# Designing a nanobody against RimM

The target is ribosome maturation factor RimM: MPERASVSKQSNTEWVTVGQVVALFGVRGELKVRLLTDIPNRFSELDAVYVGQQHTRHVIESVRPYKGEMIILKLANFDDANAAEALRNAELQIPLSKVAKLPPDSYYQHDILGLQVLTLGGKAVGTIVDIIVTGSNDVYVVKTLDGTQQLIPAIKDVIKQIDLIRRTMHIDPIPGLLDNSDEQDREEEESAEEAKGIQG

The starting nanobody, numbered sequentially rather than by an antibody scheme: QVQLVESGGGLVRPGGSLRLSCAASGSSFSSYIMGWYRQAPGKQRELVARIYTSGDPKYADSVKGRFTISRDNAKNAVYLQMNSLKPEDTAVYYCNARHKWYPDDEYWGQGTQVTVSS

The predicted pose of the binder on its target:
């Protein structure tokens, strides 16, 4: 008697929930999304997410890390808060077949050297110029714009996203880790003024 | 950093066609959302077409059916095929690149003039 495996295999589109919308963010249609995976940079490799019982495809316009296990997500065609309200509490899904295609969360030293380091708020810290290998965790040596060096521990609480395509690293600094506190007010006003305008 | 250089602008009669090209310097082109914007004298810059990293396009209503955006990630290039051109399409056309992961990482080209006139 042949087995009944055809029922589960006929469901060739099995879905994995990768995040849940918890709030709107701002007025331009951005969403605060709680990640239901351990690897935030996997969202940066996705082109689309699927929502609802019909699994409606929504193209990802932008994604950036946020505090905790969250991201700020912008979907194409959701351009104001009214449009985005339909997505409140929505589960964001991808096909199971795409899970195996996401890159692993590991990096060679030559890939890390030269990355531009930014805080989660988008403030530039500097460029990685060296890696100090210790007996426990590595330490990234970041040369700041003023020519000083900052030592950034390579731990999950601090290193939030590595993008080897853009050559950037986003960090969540522990208080006192960075000597950037003298410009905290300028940091918070930076969104209205793009003095650099780019991450390069 | 990314530098964008547009080409293909010029003078064309109404009903004619032009193809704009934008060459991007640097790596990571496939991670950028590419777009074309235009600015006519005395008007604000407006979106013409955008192509997401997925390959999905988006068009302004005024150009749907007439313009086609495409990208070639191997050549670090984005194109705008403009057909059935009208005088109101006259503007400086700008190439734009915006990184998907970091919203402030955005670059603009110098622009190329498109003039549609008898």
């Amino acid at each position: 008697m042949p087995e009944r495996a055809s029922v589960s295999k006929q469901s060739n589109t099995e879905w994995v929930t990768v995040g849940q919308v918890v709030a709107l963010f701002g007025v331009r249609g951005e969403l605060k999304v709680r990640l239901l995976t351990d690897i935030p940079n996997r969202f940066s490799e996705l082109d689309a997410v699927y929502v609802g019982q019909q699994h409606t495809r929504h193209v990802i316009e932008s994604v950036r890390p946020y505090k905790g296990e969250m991201i700020i997500l912008k979907l194409a065609n959701f351009d104001d808060a009214n449009a985005a309200e339909a997505l409140r509490n929505a589960e964001l899904q991808i096909p199971l077949s795409k899970v195996a295609k996401l890159p692993p969360d590991s990096y060679y030293q030559h890939d890390i050297l030269g990355l531009q380091v930014l805080t989660l708020g988008g403030k530039a810290v500097g460029t990685i110029v060296d890696i100090i290998v210790t007996g426990s965790n590595d330490v990234y040596v970041v040369k700041t714009l003023d020519g000083t060096q900052q030592l950034i521990p390579a731990i999950k609480d601090v290193i939030k996203q590595i993008d080897l395509i853009r050559r950037t690293m986003h960090i969540d600094p522990i208080p006192g880790l960075l000597d950037n506190s003298d410009e905290q007010d300028r940091e918070e006003e930076e969104s209205a003024e793009e003095a650099k305008g780019i991450q390069g | 950093q990314v530098q964008l250089v547009e080409s293909g602008g010029g003078l064309v009669r109404p009903g004619g066609s032009l193809r704009l090209s934008c060459a991007a310097s640097g790596s990571s082109f496939s991670s950028y959302i590419m777009g074309w914007y235009r600015q006519a004298p005395g008007k604000q810059r407006e979106l013409v077409a955008r192509i997401y990293t997925s390959g999905d396009p988006k068009y302004a209503d005024s150009v749907k059916g007439r313009f086609t955006i495409s990208r070639d990630n191997a050549k670090n290039a984005v194109y705008l095929q403009m057909n059935s051109l009208k005088p109101e399409d006259t503007a400086v056309y700008y190439c734009n690149a915006r990184h998907k992961w970091y919203p402030d990482d955005e670059y603009w080209g110098q622009g190329t003039q498109v003039t549609v006139s008898s």

Nothing here is measured in an experiment: every structure and every effect on binding is a computational prediction.

## Design 1

Problem: Could swapping the binder's serine 31 to phenylalanine, in CDR1, boost its affinity for the target?

Solution: No, it is predicted to reduce binding sharply. Ser31 has no steady contact with the target, yet with a large aromatic ring in its place the binder finds no reliable way to dock. The contacts do not explain this result. The starting design remains the running best.

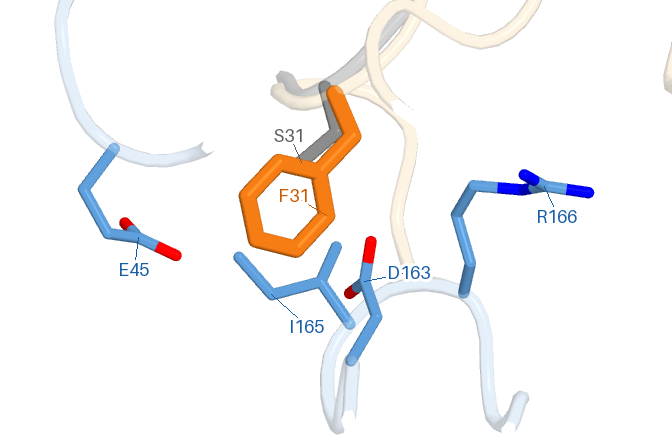
Serine 31 to phenylalanine, with the old side chain in gray, the new one in orange, and the target's Glu45, Asp163, Ile165 and Arg166 in blue. The close-ups each come from a single predicted structure, whose polar contacts are dashed; some don't hold up in repeat predictions, and the text doesn't count them.

## Design 2

Problem: Would swapping serine 28 to aspartate, also in CDR1, hurt how this binder sticks to the target?

Solution: Yes, it is predicted to hurt. Ser28 makes no lasting contact either, but the Asp28 variant cannot be placed on the target with confidence. The added negative charge may be unwelcome, though no particular contact shows why. Ser28 stays.

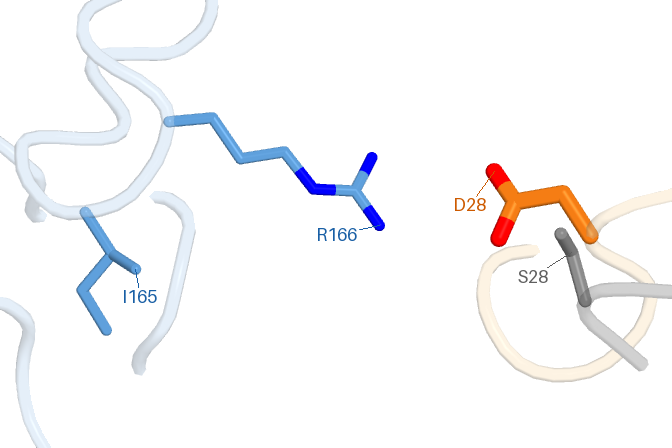
Serine 28 to aspartate, shown with the target's Ile165 and Arg166.

## Design 3

Problem: True or false: swapping isoleucine 33 to valine, in CDR1, would give a binder that outperforms the running best.

Solution: True, it is predicted to outperform it. Ile33 rests against the target's Glu61, whereas valine, one carbon smaller, only grazes it. The binder shifts on the target, and its Arg98 loses a salt bridge to Glu61. Those losses do not account for a gain, but perhaps the smaller side chain lets the rest of the interface settle more comfortably. Val33 joins the running best.

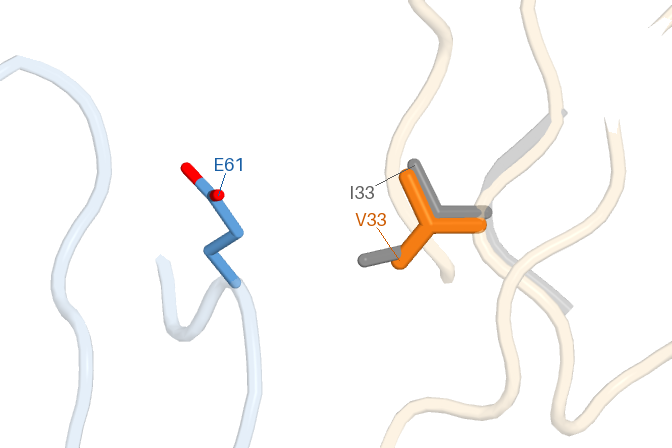
Isoleucine 33 to valine, shown with the target's Glu61.

## Design 4

Problem: Could swapping threonine 53 to lysine, in CDR2, strengthen the binder's hold?

Solution: No, the computed binding is far worse. Thr53 hydrogen-bonds to the target's Asp47. Lysine might seem a natural partner for that acid, but the variant has no dependable docked position. A likely reason is reach: a long, flexible chain is a poor substitute where a short hydroxyl already spans the gap. Thr53 stays.

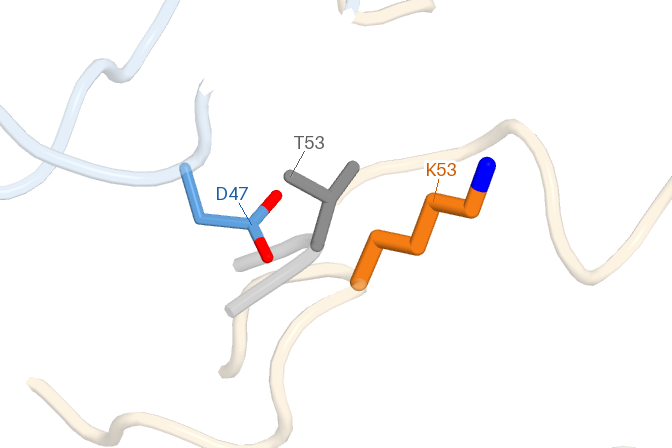
Threonine 53 to lysine, shown with the target's Asp47.

## Design 5

Problem: Would swapping aspartate 56 to asparagine, in CDR2, weaken binding?

Solution: Yes, it is predicted to weaken it greatly. Asp56 forms a salt bridge with the target's Arg57 and lies against its Val59. Asparagine has nearly the same shape but no charge, and with it the binder's placement becomes uncertain. That comparison suggests the negative charge is what matters here. Asp56 is kept.

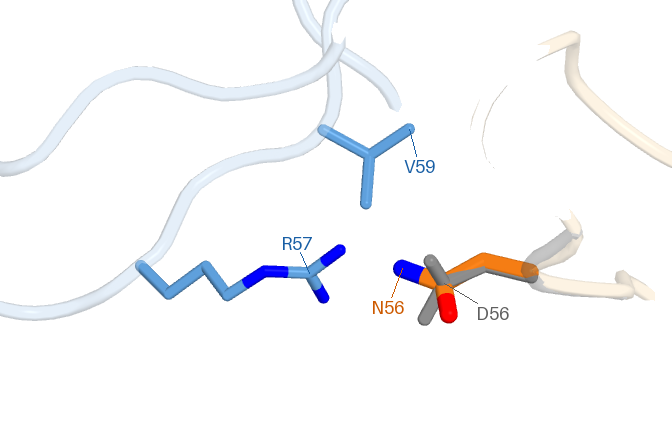
Aspartate 56 to asparagine, shown with the target's Arg57 and Val59.

## Design 6

Problem: True or false: the serine 54 to asparagine variant, another CDR2 swap, would beat the running best.

Solution: False, it is expected to fall far short. Ser54 tucks against the target's Asp47, and no convincing complex emerges with Asn54. Both side chains are polar and neutral, so the extra bulk is the likelier culprit. Ser54 stays.

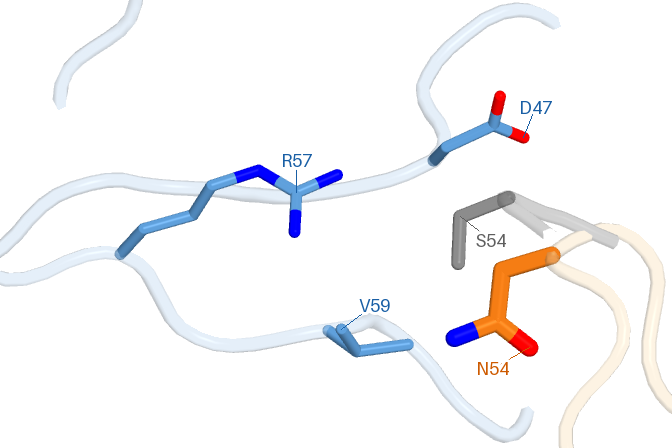
Serine 54 to asparagine, shown with the target's Asp47, Arg57 and Val59.

## Design 7

Problem: Could swapping lysine 100 to tyrosine, in CDR3, raise the binder's affinity?

Solution: No, predicted binding drops steeply. Lys100 does several jobs on the target: it hydrogen-bonds to the backbone of Leu46, forms a salt bridge with Asp47, leans on Ile60 and shares a backbone-to-backbone hydrogen bond with Val63. The tyrosine variant does not dock reliably. A rigid, neutral ring probably cannot stand in for a slender chain ending in a charged hydrogen-bond donor. Lys100 is kept.

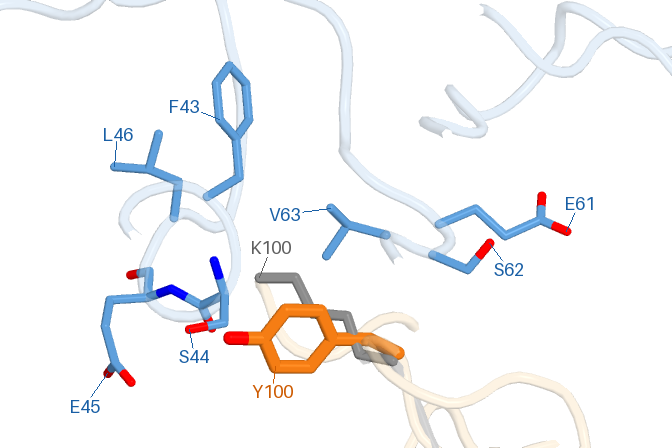
Lysine 100 to tyrosine, shown with target residues including Ser44, Leu46, Glu61 and Val63.

## Design 8

Problem: Would two swaps together, serine 31 to phenylalanine in CDR1 and tryptophan 101 to tyrosine in CDR3, hurt how the binder sticks?

Solution: No, the pair is actually predicted to help. Trp101 lies against the target's Ser44, Val63 and Pro65. Tyr101 keeps the first two contacts and adds a hydrogen bond to the Ser44 backbone, so a smaller ring bearing a hydroxyl plausibly suits this partly polar patch. Phe31, like the serine before it, has no steady partner. Elsewhere, the target's Asp47 loses both its hydrogen bond to the binder's Thr53 and its salt bridge to Lys100.

It is tempting to credit the tyrosine, since Phe31 fares badly in design 1. But that binder still has Ile33, and neither swap is tested alone on the present background, so the gain belongs to the pair. Both join Val33 in the running best.

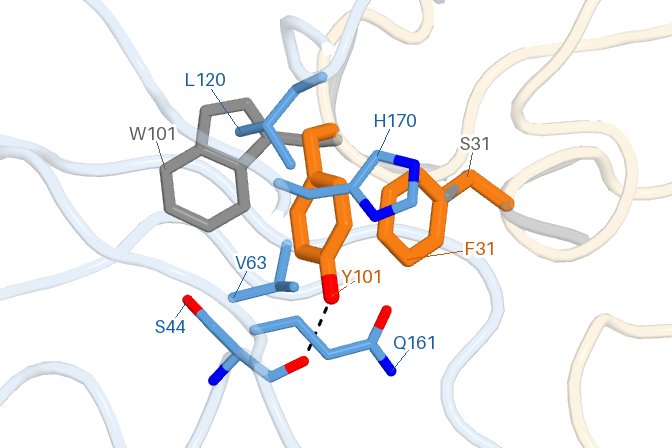
Tryptophan 101 to tyrosine and serine 31 to phenylalanine, shown with the target's Ser44, Val63, Leu120, Gln161 and His170.

## Design 9

Problem: True or false: swapping tyrosine 102 to arginine, in CDR3, would improve on the running best.

Solution: True, the variant is modelled to bind better. Neither Tyr102 nor Arg102 touches the target consistently, so direct contacts offer no explanation. One possibility is a longer-range attraction between the new positive charge and the target's acidic residues. Arg102 is carried forward.

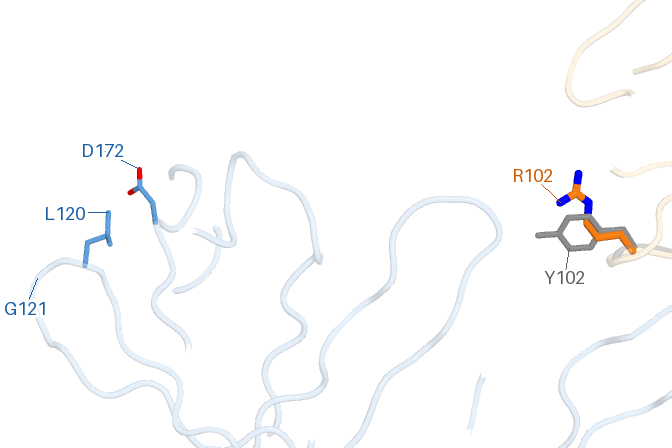
Tyrosine 102 to arginine, shown with the target's Leu120, Gly121 and Asp172.

## Design 10

Problem: Could swapping serine 54 to leucine in CDR2, along with proline 103 to valine in CDR3, boost binding?

Solution: No, the prediction is a large loss. Ser54 sits against the target's Asp47, and Pro103 against its Ser62 and Arg64. With both replaced, the binder has no clear seat. Leucine may crowd an acid with a greasy side chain, and valine may loosen a loop that proline holds in shape, but this design cannot separate the two effects. Neither swap is kept.

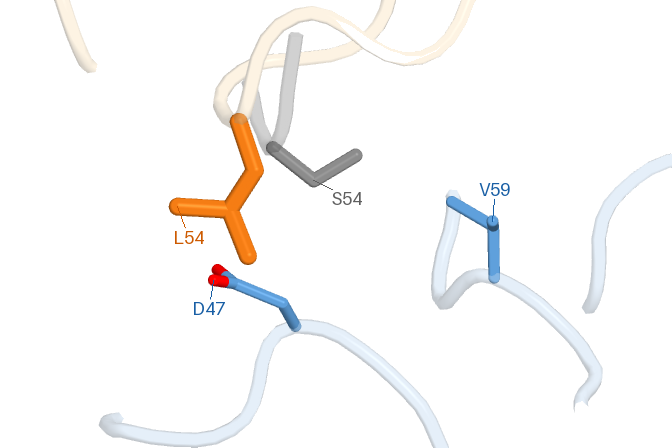
Serine 54 to leucine, shown with the target's Asp47 and Val59.

## Design 11

Problem: Would swapping the binder's proline 103 to leucine, on its own, harm binding?

Solution: Yes, it is predicted to do serious harm. Pro103 fits against the target's strand at Ser62 and Arg64, while Leu103 yields no trustworthy arrangement of the two proteins. Proline's compact ring restricts the backbone, so it may also help hold the neighboring Lys100 and Tyr101 in place. Leucine brings more bulk and less restraint. Pro103 stays.

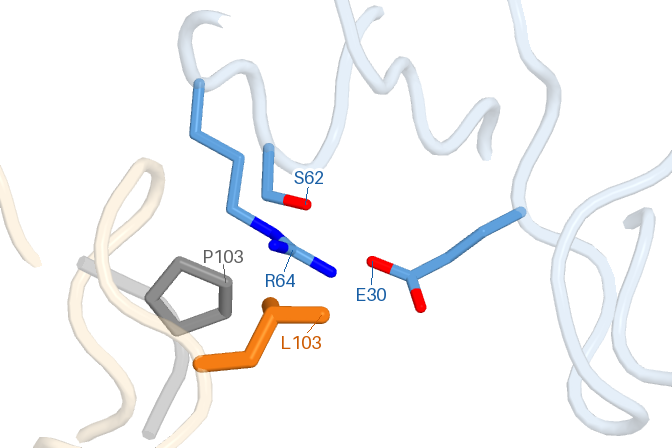
Proline 103 to leucine, shown with the target's Glu30, Ser62 and Arg64.

## Design 12

Problem: True or false: the binder with lysine 100 to leucine would outperform the running best.

Solution: False, it is predicted to underperform by a wide margin. In the running best, Lys100 no longer has its salt bridge, but it still hydrogen-bonds to the target's backbone at Leu46 and Val63. Leucine could in principle keep the main-chain bond to Val63, yet the variant fails to dock convincingly. Together with design 7, this suggests that lysine's amino group, reaching toward Leu46, is valuable even without the salt bridge. Lys100 stays.

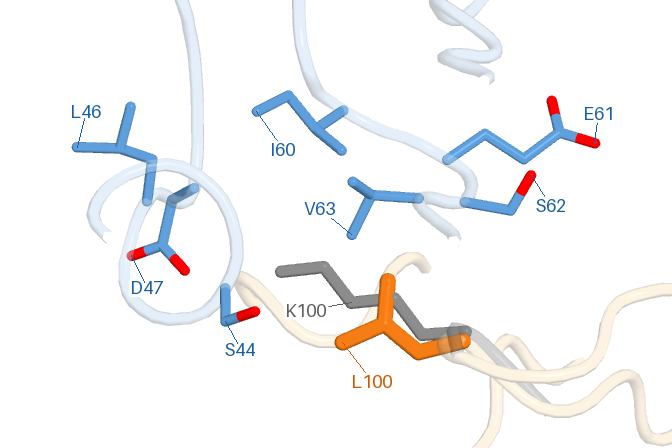
Lysine 100 to leucine, shown with target residues including Leu46, Asp47, Ile60 and Val63.

## Design 13

Problem: Could swapping arginine 50 to threonine, in CDR2, tighten the binder's grip?

Solution: No, predicted binding stays about level. Arg50 forms a salt bridge with the target's Glu61, and the much shorter Thr50 makes no steady contact at all. The bridge apparently adds little on balance, perhaps because pairing two charges means partly pulling both away from water. With nothing gained, the running best keeps Arg50.

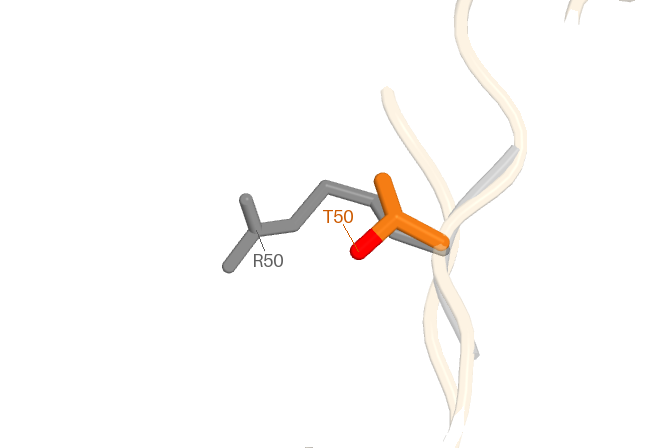
Arginine 50 to threonine, with no target residue close enough to be drawn.

## Design 14

Problem: Would swapping lysine 100 to proline and tyrosine 101 to tryptophan, both in CDR3, hurt the binder's hold?

Solution: Yes, it is expected to hurt badly. Lys100 and Tyr101 between them hydrogen-bond to the target's backbone at Leu46, Val63 and Ser44, and without them no reliable complex is found. Proline has neither lysine's amino group nor a backbone NH to donate. That makes it the stronger suspect, especially as earlier designs dock with Trp101, but the two swaps are not separated here. Both are dropped.

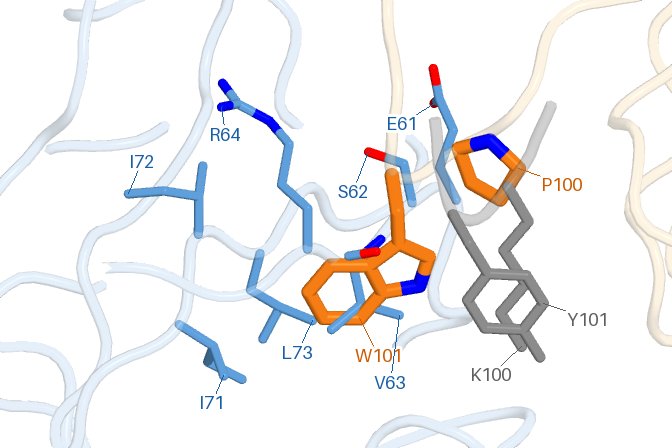
Lysine 100 to proline and tyrosine 101 to tryptophan, shown with target residues including Glu61, Ser62, Val63 and Arg64.

## Design 15

Problem: True or false: swapping phenylalanine 31 to isoleucine in CDR1 and aspartate 56 to histidine in CDR2 would beat the running best.

Solution: False, the computed binding is much poorer. Phe31 has no steady contact to lose, whereas Asp56 pairs with the target's Arg57 and touches its Val59. The variant's position on the target is left unresolved. Losing the negative charge would fit the lesson of design 5, though a contribution from Ile31 cannot be excluded. Neither swap is kept.

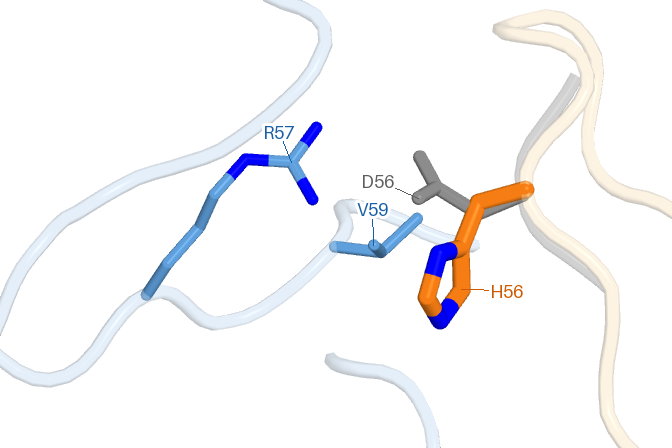
Aspartate 56 to histidine, shown with the target's Arg57 and Val59.

## What this target wants from a binder

The overall best is design 9, which carries isoleucine 33 to valine, serine 31 to phenylalanine, tryptophan 101 to tyrosine and tyrosine 102 to arginine. It is predicted to bind far better than the starting nanobody, and its interface is modelled with confidence.

Its sequence: QVQLVESGGGLVRPGGSLRLSCAASGSSFSFYVMGWYRQAPGKQRELVARIYTSGDPKYADSVKGRFTISRDNAKNAVYLQMNSLKPEDTAVYYCNARHKYRPDDEYWGQGTQVTVSS

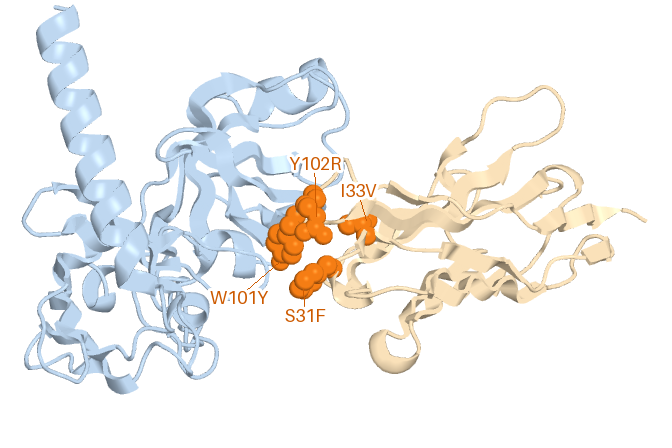
The whole final complex, with the target in pale blue, the binder in pale orange, and the side chains that differ from the start as orange spheres.

The predictions favor a binder that engages RimM through CDR2 and CDR3. In CDR3, they favor lysine at 100 for its hydrogen bonds to the target's backbone at Leu46 and Val63, and proline at 103 against the target's Ser62 and Arg64. An aromatic ring at 101 covers the target's Ser44 and Val63; tyrosine adds a hydrogen bond there and is favored together with Phe31.

In CDR2, they favor a negative charge at 56, facing the target's Arg57, and small hydroxyl side chains at 53 and 54, near its Asp47. The binder's Tyr52 rests on the target's Val59, Glu61 and Ala76, and its Lys58 engages the target's Asn77 and Asp79, though neither binder position is varied. The salt bridges from Arg50 and Arg98 to the target's Glu61 each appear dispensable. Valine at 33 and arginine at 102 are favored despite making little or no direct contact.

What the predictions advise against is neutralizing the binder's Asp56, enlarging Thr53 or Ser54, replacing Lys100 or Pro103, and introducing aspartate at position 28.